Substitutions in an antibody Fv modelled against an FmdB zinc ribbon protein

The target is a regulatory protein FmdB zinc ribbon domain-containing protein from a viral metagenome.

Target sequence: MANYIYECPVCNNLIMLAIDSESCPFQRSLVGQCDKCNNKVEILEDSYKEWLKEKEKEVKQDYPEGDE

Starting Fv, numbered sequentially along each chain: VH: EVQLVESGGGLVQPGGSLRLSCAASGYTFTNNYMHWVRQAPGKGLEWVGMIDPSKGKTRFNPNFKDRFTISADTSKNTAYLQMNSLRAEDTAVYYCATTSEGVREIAYWGQGTLVTVSS VL: DIQMTQSPSSLSASVGDRVTITCKSSQSVFRSELGVNDLAWYQQKPGKAPKLLIYWADFLESGVPSRFSGSGSGTDFTLTISSLQPEDFATYYCQQYLSLPLTFGQGTKVEIK

Predicted complex (target, then binder):
Amino acid sequence: MANYIYECPVCNNLIMLAIDSESCPFQRSLVGQCDKCNNKVEILEDSYKEWLKEKEKEVKQDYPEGDE
Amino acid sequence: EVQLVESGGGLVQPGGSLRLSCAASGYTFTNNYMHWVRQAPGKGLEWVGMIDPSKGKTRFNPNFKDRFTISADTSKNTAYLQMNSLRAEDTAVYYCATTSEGVREIAYWGQGTLVTVSS
Amino acid sequence: DIQMTQSPSSLSASVGDRVTITCKSSQSVFRSELGVNDLAWYQQKPGKAPKLLIYWADFLESGVPSRFSGSGSGTDFTLTISSLQPEDFATYYCQQYLSLPLTFGQGTKVEIK
């Protein structure tokens, strides 16, 4: 399923990646193509995890305020 | 490298109080949420609450909000769970657990400390 | 509150079997701000703390063997062990972390046949 958000490294357009079914099971890749500049994108899953963790820090989303 | 060590568990009578400690090392203590999670013998996992050590802000499972208090001492890299008005159903192994920096998923757990509430 | 329901509650399997455990949440666990599902899988052996296997529904934690995989989105999630090993006999928990209170499934015990 192509459900992994990313940013095109060439033009910063928001894109979707999918797990590359042909990649090595020990080091999976995510692949996609920018629909704005047509750049083909491939990133190792471990690199994507780190990128997404950094994005999570930037958003700085605490749990919503409220009583539980 | 991340290490969490709980202490302070033991036997306590109903109505009693107990303070658990969670000593943290191997990361910057104030960068991560610290959680308390418990597990009654033979049962599943139940979230007790959490603290953001940088702000001292706590959040609780509603089941515990009037009896349990969470705090942290950033100079000692230690979180605490104060349990009051203990009941037999509070008998459990209590874990502290933390995340990676700036994320929500719990990745690191202590070994747990057993609290037994019995006459 | 988001309730998590696992199925089955227990199963018996042999070394080498493919094992599938399901987890259903009462509400979506999708966090739209990041495009992720806030769903984790833990393994717990007797007398030990839980160990994180999978986060964001389908990402393996570092050091977790590739025979473990996660899938699903929204409310329906699956943990799969492609070829069960002797060390995989344990109890498995799903957990949502989209909203407080954090909640766990009731657990699935995987036993040797």

All structures and outcomes here are computed rather than measured, and real binding may differ.

The first trial makes VH Met50→Gln / VL Tyr55→Asp / VL Leu102→Met. The methionine and leucine both lie against target Tyr63, and the framework tyrosine against target Lys53. The variant is predicted to bind about as strongly as the starting design, which remains the incumbent. VL Asp55 forms a salt bridge with target Lys49, while the other two replacements only graze Tyr63, so a new charge pair may be offsetting lost packing.

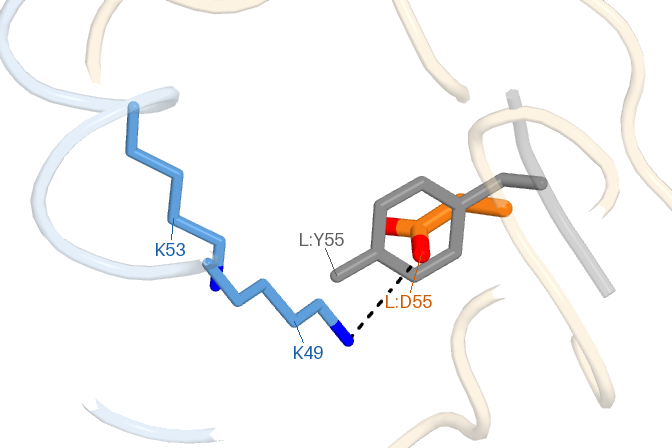
VL Tyr55→Asp near target Lys49 and Lys53, with the old side chain gray, the new one orange and target residues blue. The close-ups each come from a single predicted structure, whose polar contacts are dashed; the text goes by what most predictions agree on, which may be fewer bonds.

Trial 2 is VL Gly35→Phe in CDR-L1, where the glycine just brushes target Asn3 and Ile5. The substitution makes the predicted interaction stronger, and the variant becomes the incumbent. The ring settles against target Asn3, Ile5 and Met16, all on strands. It probably helps by covering a largely nonpolar patch that glycine, with no side chain, leaves open.

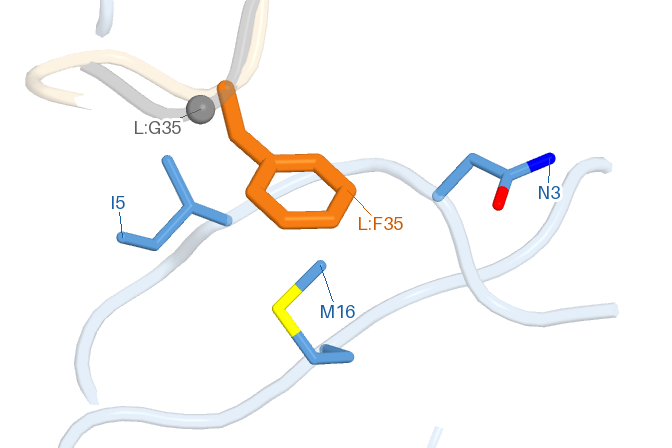
VL Gly35→Phe beside target Asn3, Ile5 and Met16.

Trial 3 combines VH Arg59→Tyr / VH Glu101→Val / VL Tyr55→Trp / VL Tyr97→Leu. The arginine hydrogen-bonds to the backbone of target Tyr63 and Pro64 and touches Glu68, and the glutamate pairs with target Lys57. VL Tyr55 meets target Lys53, and the backbone of VL Tyr97 bonds to target Tyr63. The variant loses a great deal of predicted affinity and is dropped. No reliable bound arrangement emerges, so there are no new contacts to read. Removing two charged partners of the target may contribute.

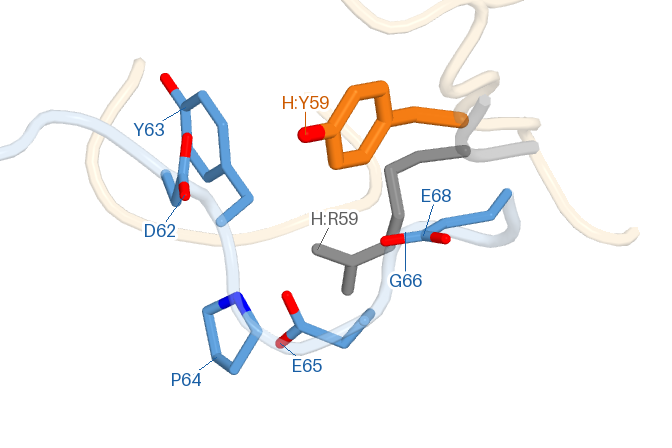
VH Arg59→Tyr with the target loop around Tyr63, Pro64 and Glu68.

Trial 4 makes VH Lys57→Asn / VH Glu101→Asp / VL Glu33→Ile / VL Phe59→Ile. The VH residues form salt bridges with target Glu65 and Lys57, respectively. VL Glu33 has no stable partner, while VL Phe59 lies against target Tyr4, Glu45, Tyr48 and Lys49. The modelled interaction suffers, and the incumbent stays. Both salt bridges disappear. VL Ile33 reaches target Val59, but VL Ile59 touches only target Met1 and Lys49. Lost aromatic packing and lost charge pairs are both plausible causes.

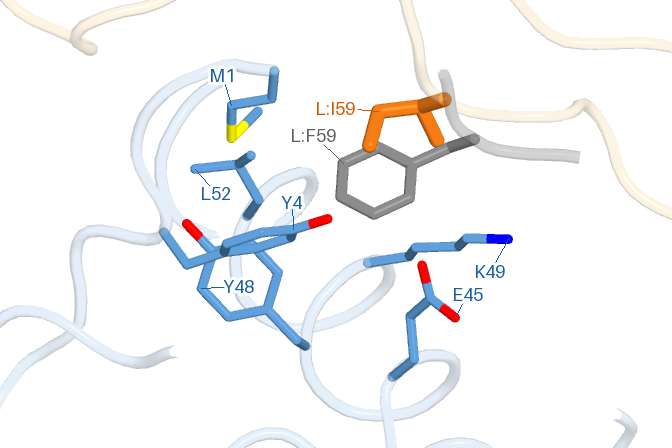
VL Phe59→Ile among target Met1, Tyr4, Tyr48 and Lys49.

Trial 5 is VH Lys55→Tyr / VL Leu34→Ile / VL Phe35→Leu / VL Phe59→Trp. The lysine pairs with target Asp62, the leucine covers target Leu52, Lys55 and Glu56, and the phenylalanines occupy the strand patch and the site by target Tyr4 and Tyr48. Predicted binding is weaker than the incumbent's, so nothing is kept. VL Trp59 preserves most of the old packing, but VL Ile34 retains only target Glu56 and VL Leu35 only target Ile5. The salt bridge goes, as does the hydrogen bond from VL Asp58 to target Tyr4. Thinner coverage by CDR-L1 may be part of the cost.

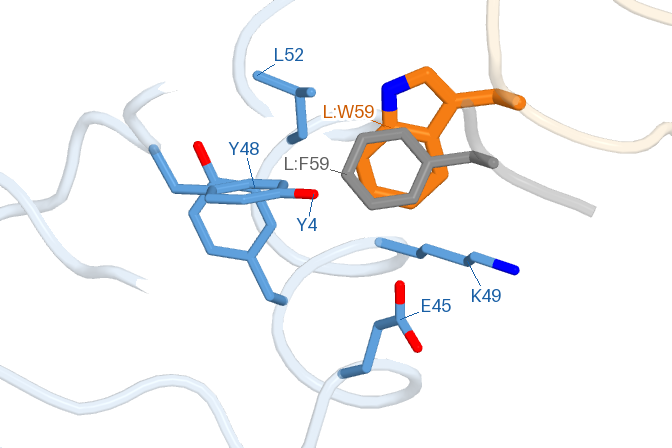
VL Phe59→Trp beside target Tyr4, Tyr48 and Lys49.

Trial 6 is VH Arg104→Leu in CDR-H3, where the arginine bonds to the backbone of target Gln61 and leans on Tyr63. The predicted interaction is neither clearly stronger nor weaker, and the arginine stays. Leucine lies against both target residues, suggesting that nonpolar contact can stand in for the hydrogen bond.

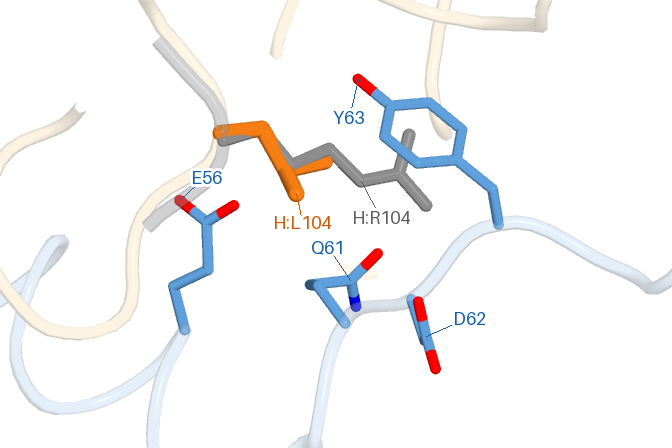
VH Arg104→Leu near target Gln61 and Tyr63.

Trial 7 makes VL Phe35→Asn / VL Asp58→Ser / VL Phe59→Ile. These residues cover the target's strand patch, hydrogen-bond to its Tyr4, and sit between that tyrosine and the helix. Predicted affinity falls sharply, and the variant is discarded. The model cannot place the Fv with confidence. All three substitutions shrink side chains facing the same region, which suggests that it anchors the complex, though their separate effects are unknown.

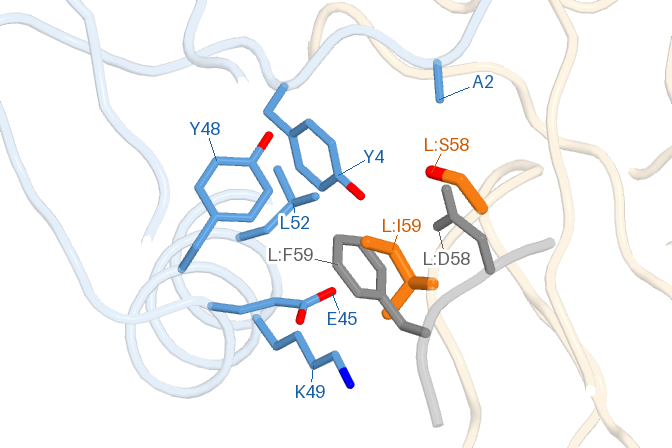
VL Phe59→Ile / VL Asp58→Ser near target Tyr4, Tyr48 and Lys49.

Trial 8, VH Lys57→Arg, replaces the CDR-H2 partner of target Glu65. The modelled interaction is essentially unaffected, and the lysine is retained. Arginine finds no lasting contact, so this salt bridge to the target's acidic tail seems to be worth little.

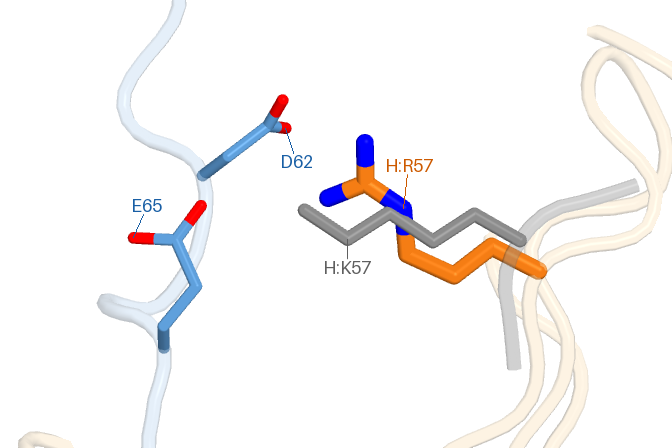
VH Lys57→Arg near target Asp62 and Glu65.

Trial 9 combines VH Arg59→Ser / VH Ser100→Met / VL Tyr55→Phe / VL Phe59→Asn. The arginine holds the backbone of target Tyr63 and Pro64, the serine skims target Lys53, the tyrosine rests on that lysine, and the phenylalanine spans target Tyr4 and the helix. The variant is predicted to bind far less strongly than the incumbent and is set aside. No dependable complex is obtained. VH Arg59 and VL Phe59 have each been replaced in earlier losses, making them suspects, but neither is tested alone.

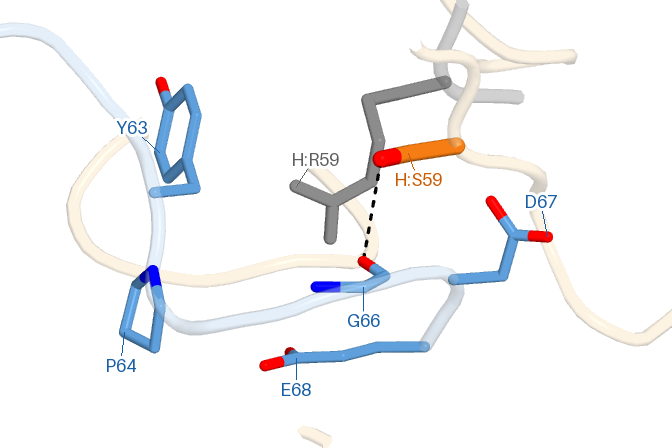
VH Arg59→Ser near target Tyr63, Pro64 and Glu68.

Trial 10 is VH Val103→Leu, at a CDR-H3 position resting on target Lys53 and Glu56 in the helix. It strengthens the predicted interaction and is carried forward. Leucine keeps the same partners, while VL Trp56 and VL Phe59 gain contact with target Glu56 and Leu52, respectively. VH Glu101 loses its salt bridge to target Lys57, but an unfavorable approach of VH Glu105 to target Glu56 also disappears. The longer side chain probably seats the helix better.

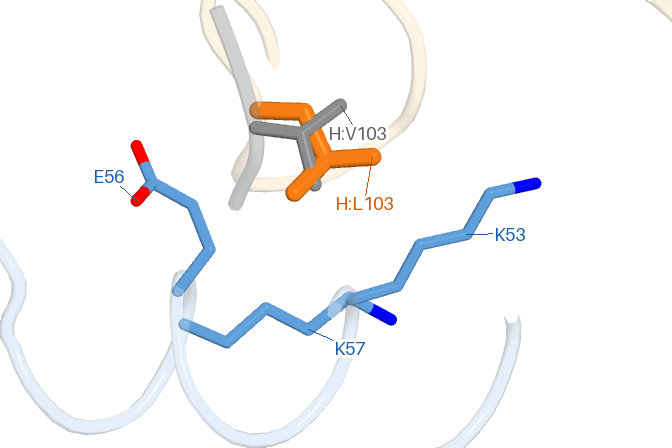
VH Val103→Leu against target Lys53, Glu56 and Lys57.

Trial 11, VH Asn32→Ser, changes a CDR-H1 residue with no stable target contact. The variant roughly keeps its predicted affinity and is not adopted. Serine does not engage the target either.

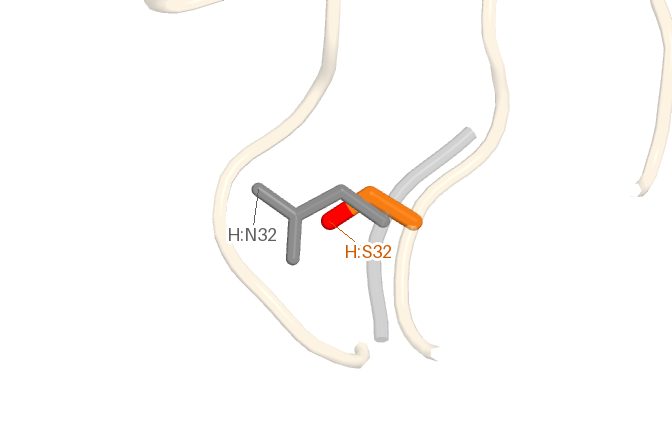
VH Asn32→Ser, with no target residue close enough to draw.

Trial 12 makes VH Tyr33→His / VH Thr99→Pro / VL Leu102→Phe. The tyrosine hydrogen-bonds to target Asp62, the threonine has no regular partner, and the leucine now only grazes target Tyr63. The modelled interaction is little affected, so the incumbent stands. VL Phe102 packs against target Tyr63 and VH Arg104 pairs with target Glu56, but VH His33 scarcely reaches target Gln61, VH Pro99 stays clear, and CDR-H2 loses links to the target's tail. Gains and losses appear to cancel.

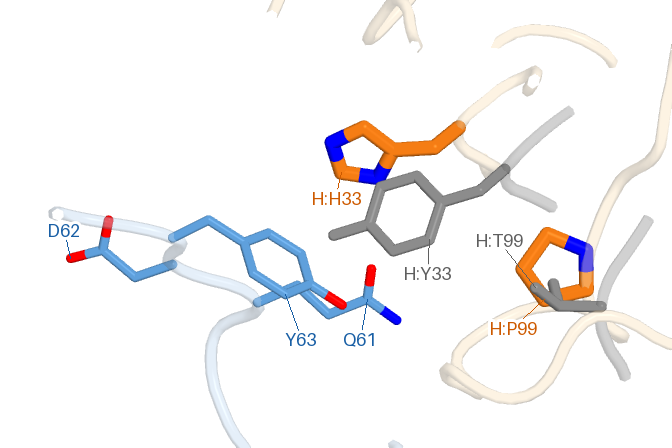
VH Tyr33→His / VH Thr99→Pro near target Gln61, Asp62 and Tyr63.

Trial 13 repeats that set with one addition, giving VH Tyr33→His / VH Thr99→Pro / VL Tyr55→Phe / VL Leu102→Phe. The added site is the framework tyrosine on target Lys53. This variant is predicted to bind more strongly than the incumbent and replaces it. VL Phe55 lies against both target Lys49 and Lys53, VL Phe102 again meets target Tyr63, and VH His33 and the backbone of VH Leu103 bond to target Gln61. VH Lys55 lets go of target Asp62. Comparison with trial 12 points to VL Phe55, at least in this background, perhaps because a ring without the hydroxyl fits better along the lysines' hydrocarbon stems.

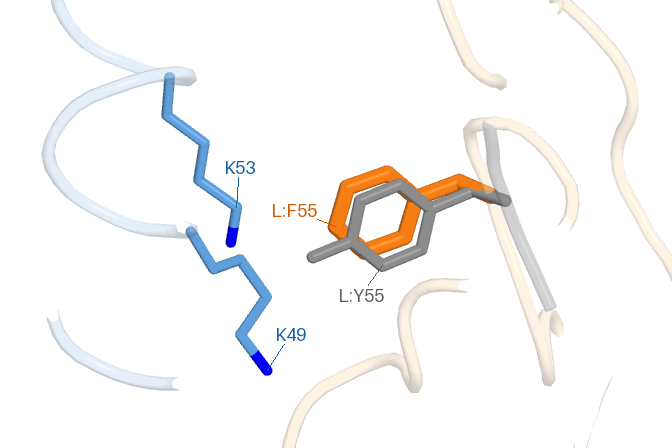
VL Tyr55→Phe beside target Lys49 and Lys53.

Trial 14 is VH Lys55→Asn, at a position that no longer holds the target. The predicted interaction is about as strong as before, and the lysine stays. Asparagine makes no lasting contact either, so the charge appears dispensable here.

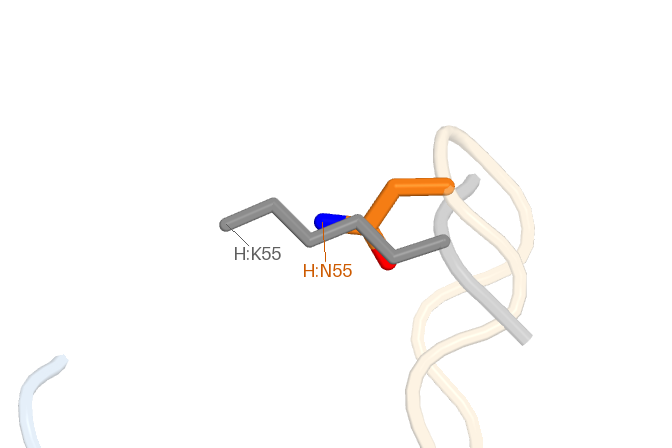
VH Lys55→Asn, with no target residue within drawing range.

Trial 15 is VH Leu103→His. The leucine rests on target Lys53 and Glu56, with its backbone bonded to Gln61. The variant loses predicted affinity, and leucine is retained. Histidine touches target Lys53, Glu56 and Lys57 and hydrogen-bonds to Glu56, but the Gln61 bond goes. VH Arg104 loses its salt bridge to target Glu56, and VH Glu105 again approaches that like charge. Together with the valine result, this suggests that the site prefers a fairly long aliphatic side chain to a polar ring, despite the charged surroundings.

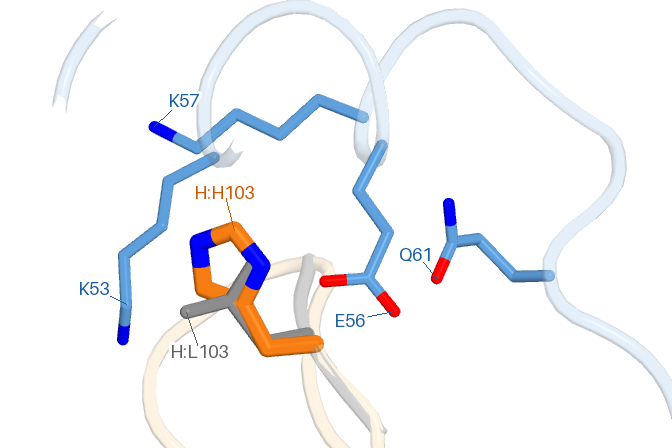
VH Leu103→His among target Lys53, Glu56, Lys57 and Gln61.

Trial 16 revisits VH Asn32→Ser on the present incumbent, where the asparagine still lacks a target partner. The modelled interaction is practically unaffected, and the substitution is left out. Serine again stays clear of the target.

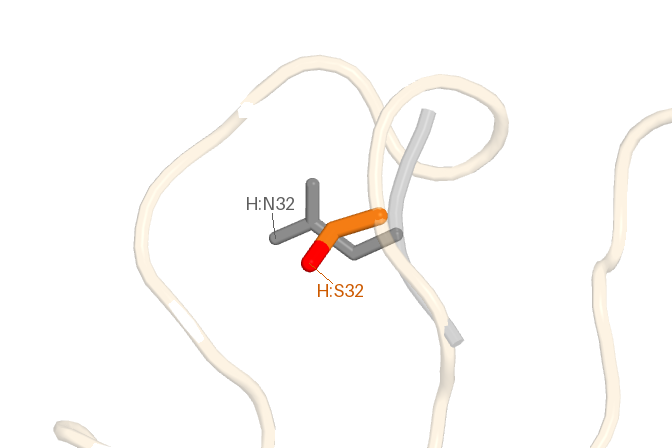
VH Asn32→Ser, with no target residue near enough to show.

Trial 17 combines VH Asn32→Ser / VL Glu33→Ile / VL Leu100→Pro. The asparagine is out of contact, the glutamate brushes target Val59, and the leucine in CDR-L3 lies against target Tyr63. The variant is predicted to bind more strongly and becomes the incumbent. VL Ile33 packs against target Val59 and Gln61, and VL Pro100 keeps the Tyr63 contact. VH Arg104 trades its salt bridge for contacts with target Gln61 and Tyr63. Since the serine was neutral alone, the gain probably comes from VL. Isoleucine suits a valine neighbor and proline may stiffen its loop, but their shares cannot be separated, and the same isoleucine was present in the weaker trial 4.

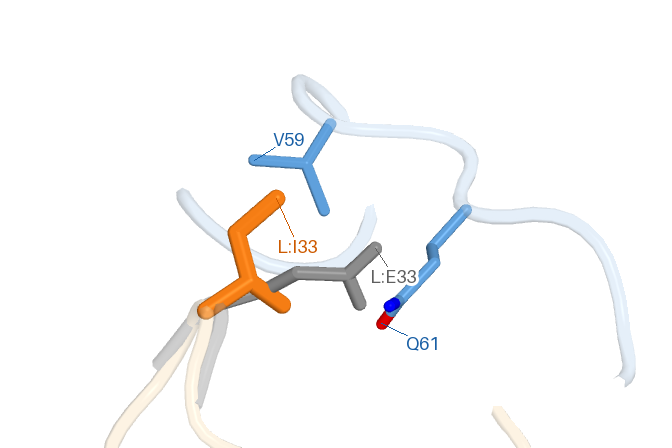
VL Glu33→Ile beside target Val59 and Gln61.

Trial 18 returns to VH Lys57→Arg, with the lysine now resting against target Glu68. The predicted interaction is neither appreciably stronger nor weaker, so the incumbent stands. Arginine forms salt bridges with target Glu65 and Glu68. As in trial 8, charge pairing here seems to count for little, perhaps because water competes for these groups.

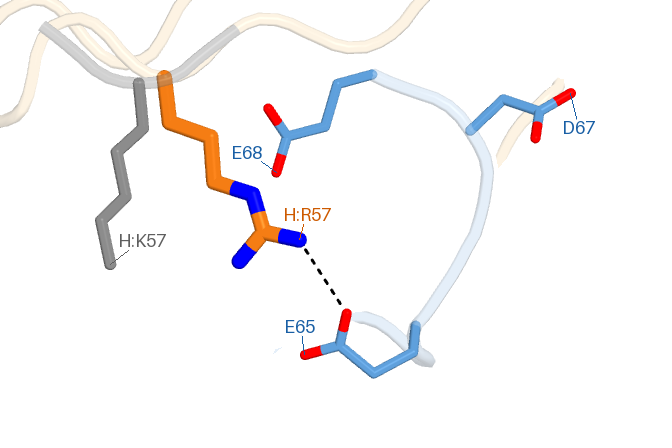
VH Lys57→Arg near target Glu65, Asp67 and Glu68.

The best design overall is that of trial 17, with a confidently modelled interface and far stronger predicted binding than the start. It carries VH Asn32→Ser / Tyr33→His / Thr99→Pro / Val103→Leu and VL Glu33→Ile / Gly35→Phe / Tyr55→Phe / Leu100→Pro / Leu102→Phe.

Final Fv: VH: EVQLVESGGGLVQPGGSLRLSCAASGYTFTNSHMHWVRQAPGKGLEWVGMIDPSKGKTRFNPNFKDRFTISADTSKNTAYLQMNSLRAEDTAVYYCATPSEGLREIAYWGQGTLVTVSS VL: DIQMTQSPSSLSASVGDRVTITCKSSQSVFRSILFVNDLAWYQQKPGKAPKLLIFWADFLESGVPSRFSGSGSGTDFTLTISSLQPEDFATYYCQQYLSPPFTFGQGTKVEIK

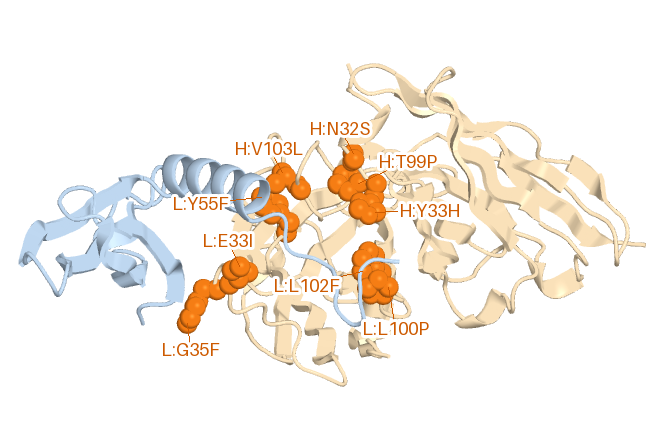
The whole final complex, with the target pale blue, the binder pale orange and side chains that differ from the start as orange spheres.

The predictions favor close, largely nonpolar packing on this highly charged target. The clearest preferences are phenylalanine at VL 35, over the target's Asn3, Ile5 and Met16, and leucine at VH 103, against the helix at Lys53, Glu56 and Lys57. The target's helix also takes aromatic rings, with VL Phe55 on Lys49 and Lys53, VL Trp56 on Leu52 and Lys53, and VL Phe59 between Tyr48, Lys49 and the strand residue Tyr4.

With less direct evidence, the models favor aliphatic VL Leu34 and Ile33 toward the helix end, and a nonpolar surround for target Tyr63 from VH Met50, VL Pro100 and VL Phe102. The polar contacts that remain include VL Asp58 with target Tyr4, VL Arg31 with target Glu56 and Gln61, and VH Arg104 with the backbone of target Gln61.

They argue against histidine at VH 103 and against smaller side chains at VL 35, 58 and 59, and they suggest caution in replacing VH Arg59, although all but the first of these warnings rest on combined substitutions. Extra salt bridges to the target's acidic tail bring no clear predicted gain.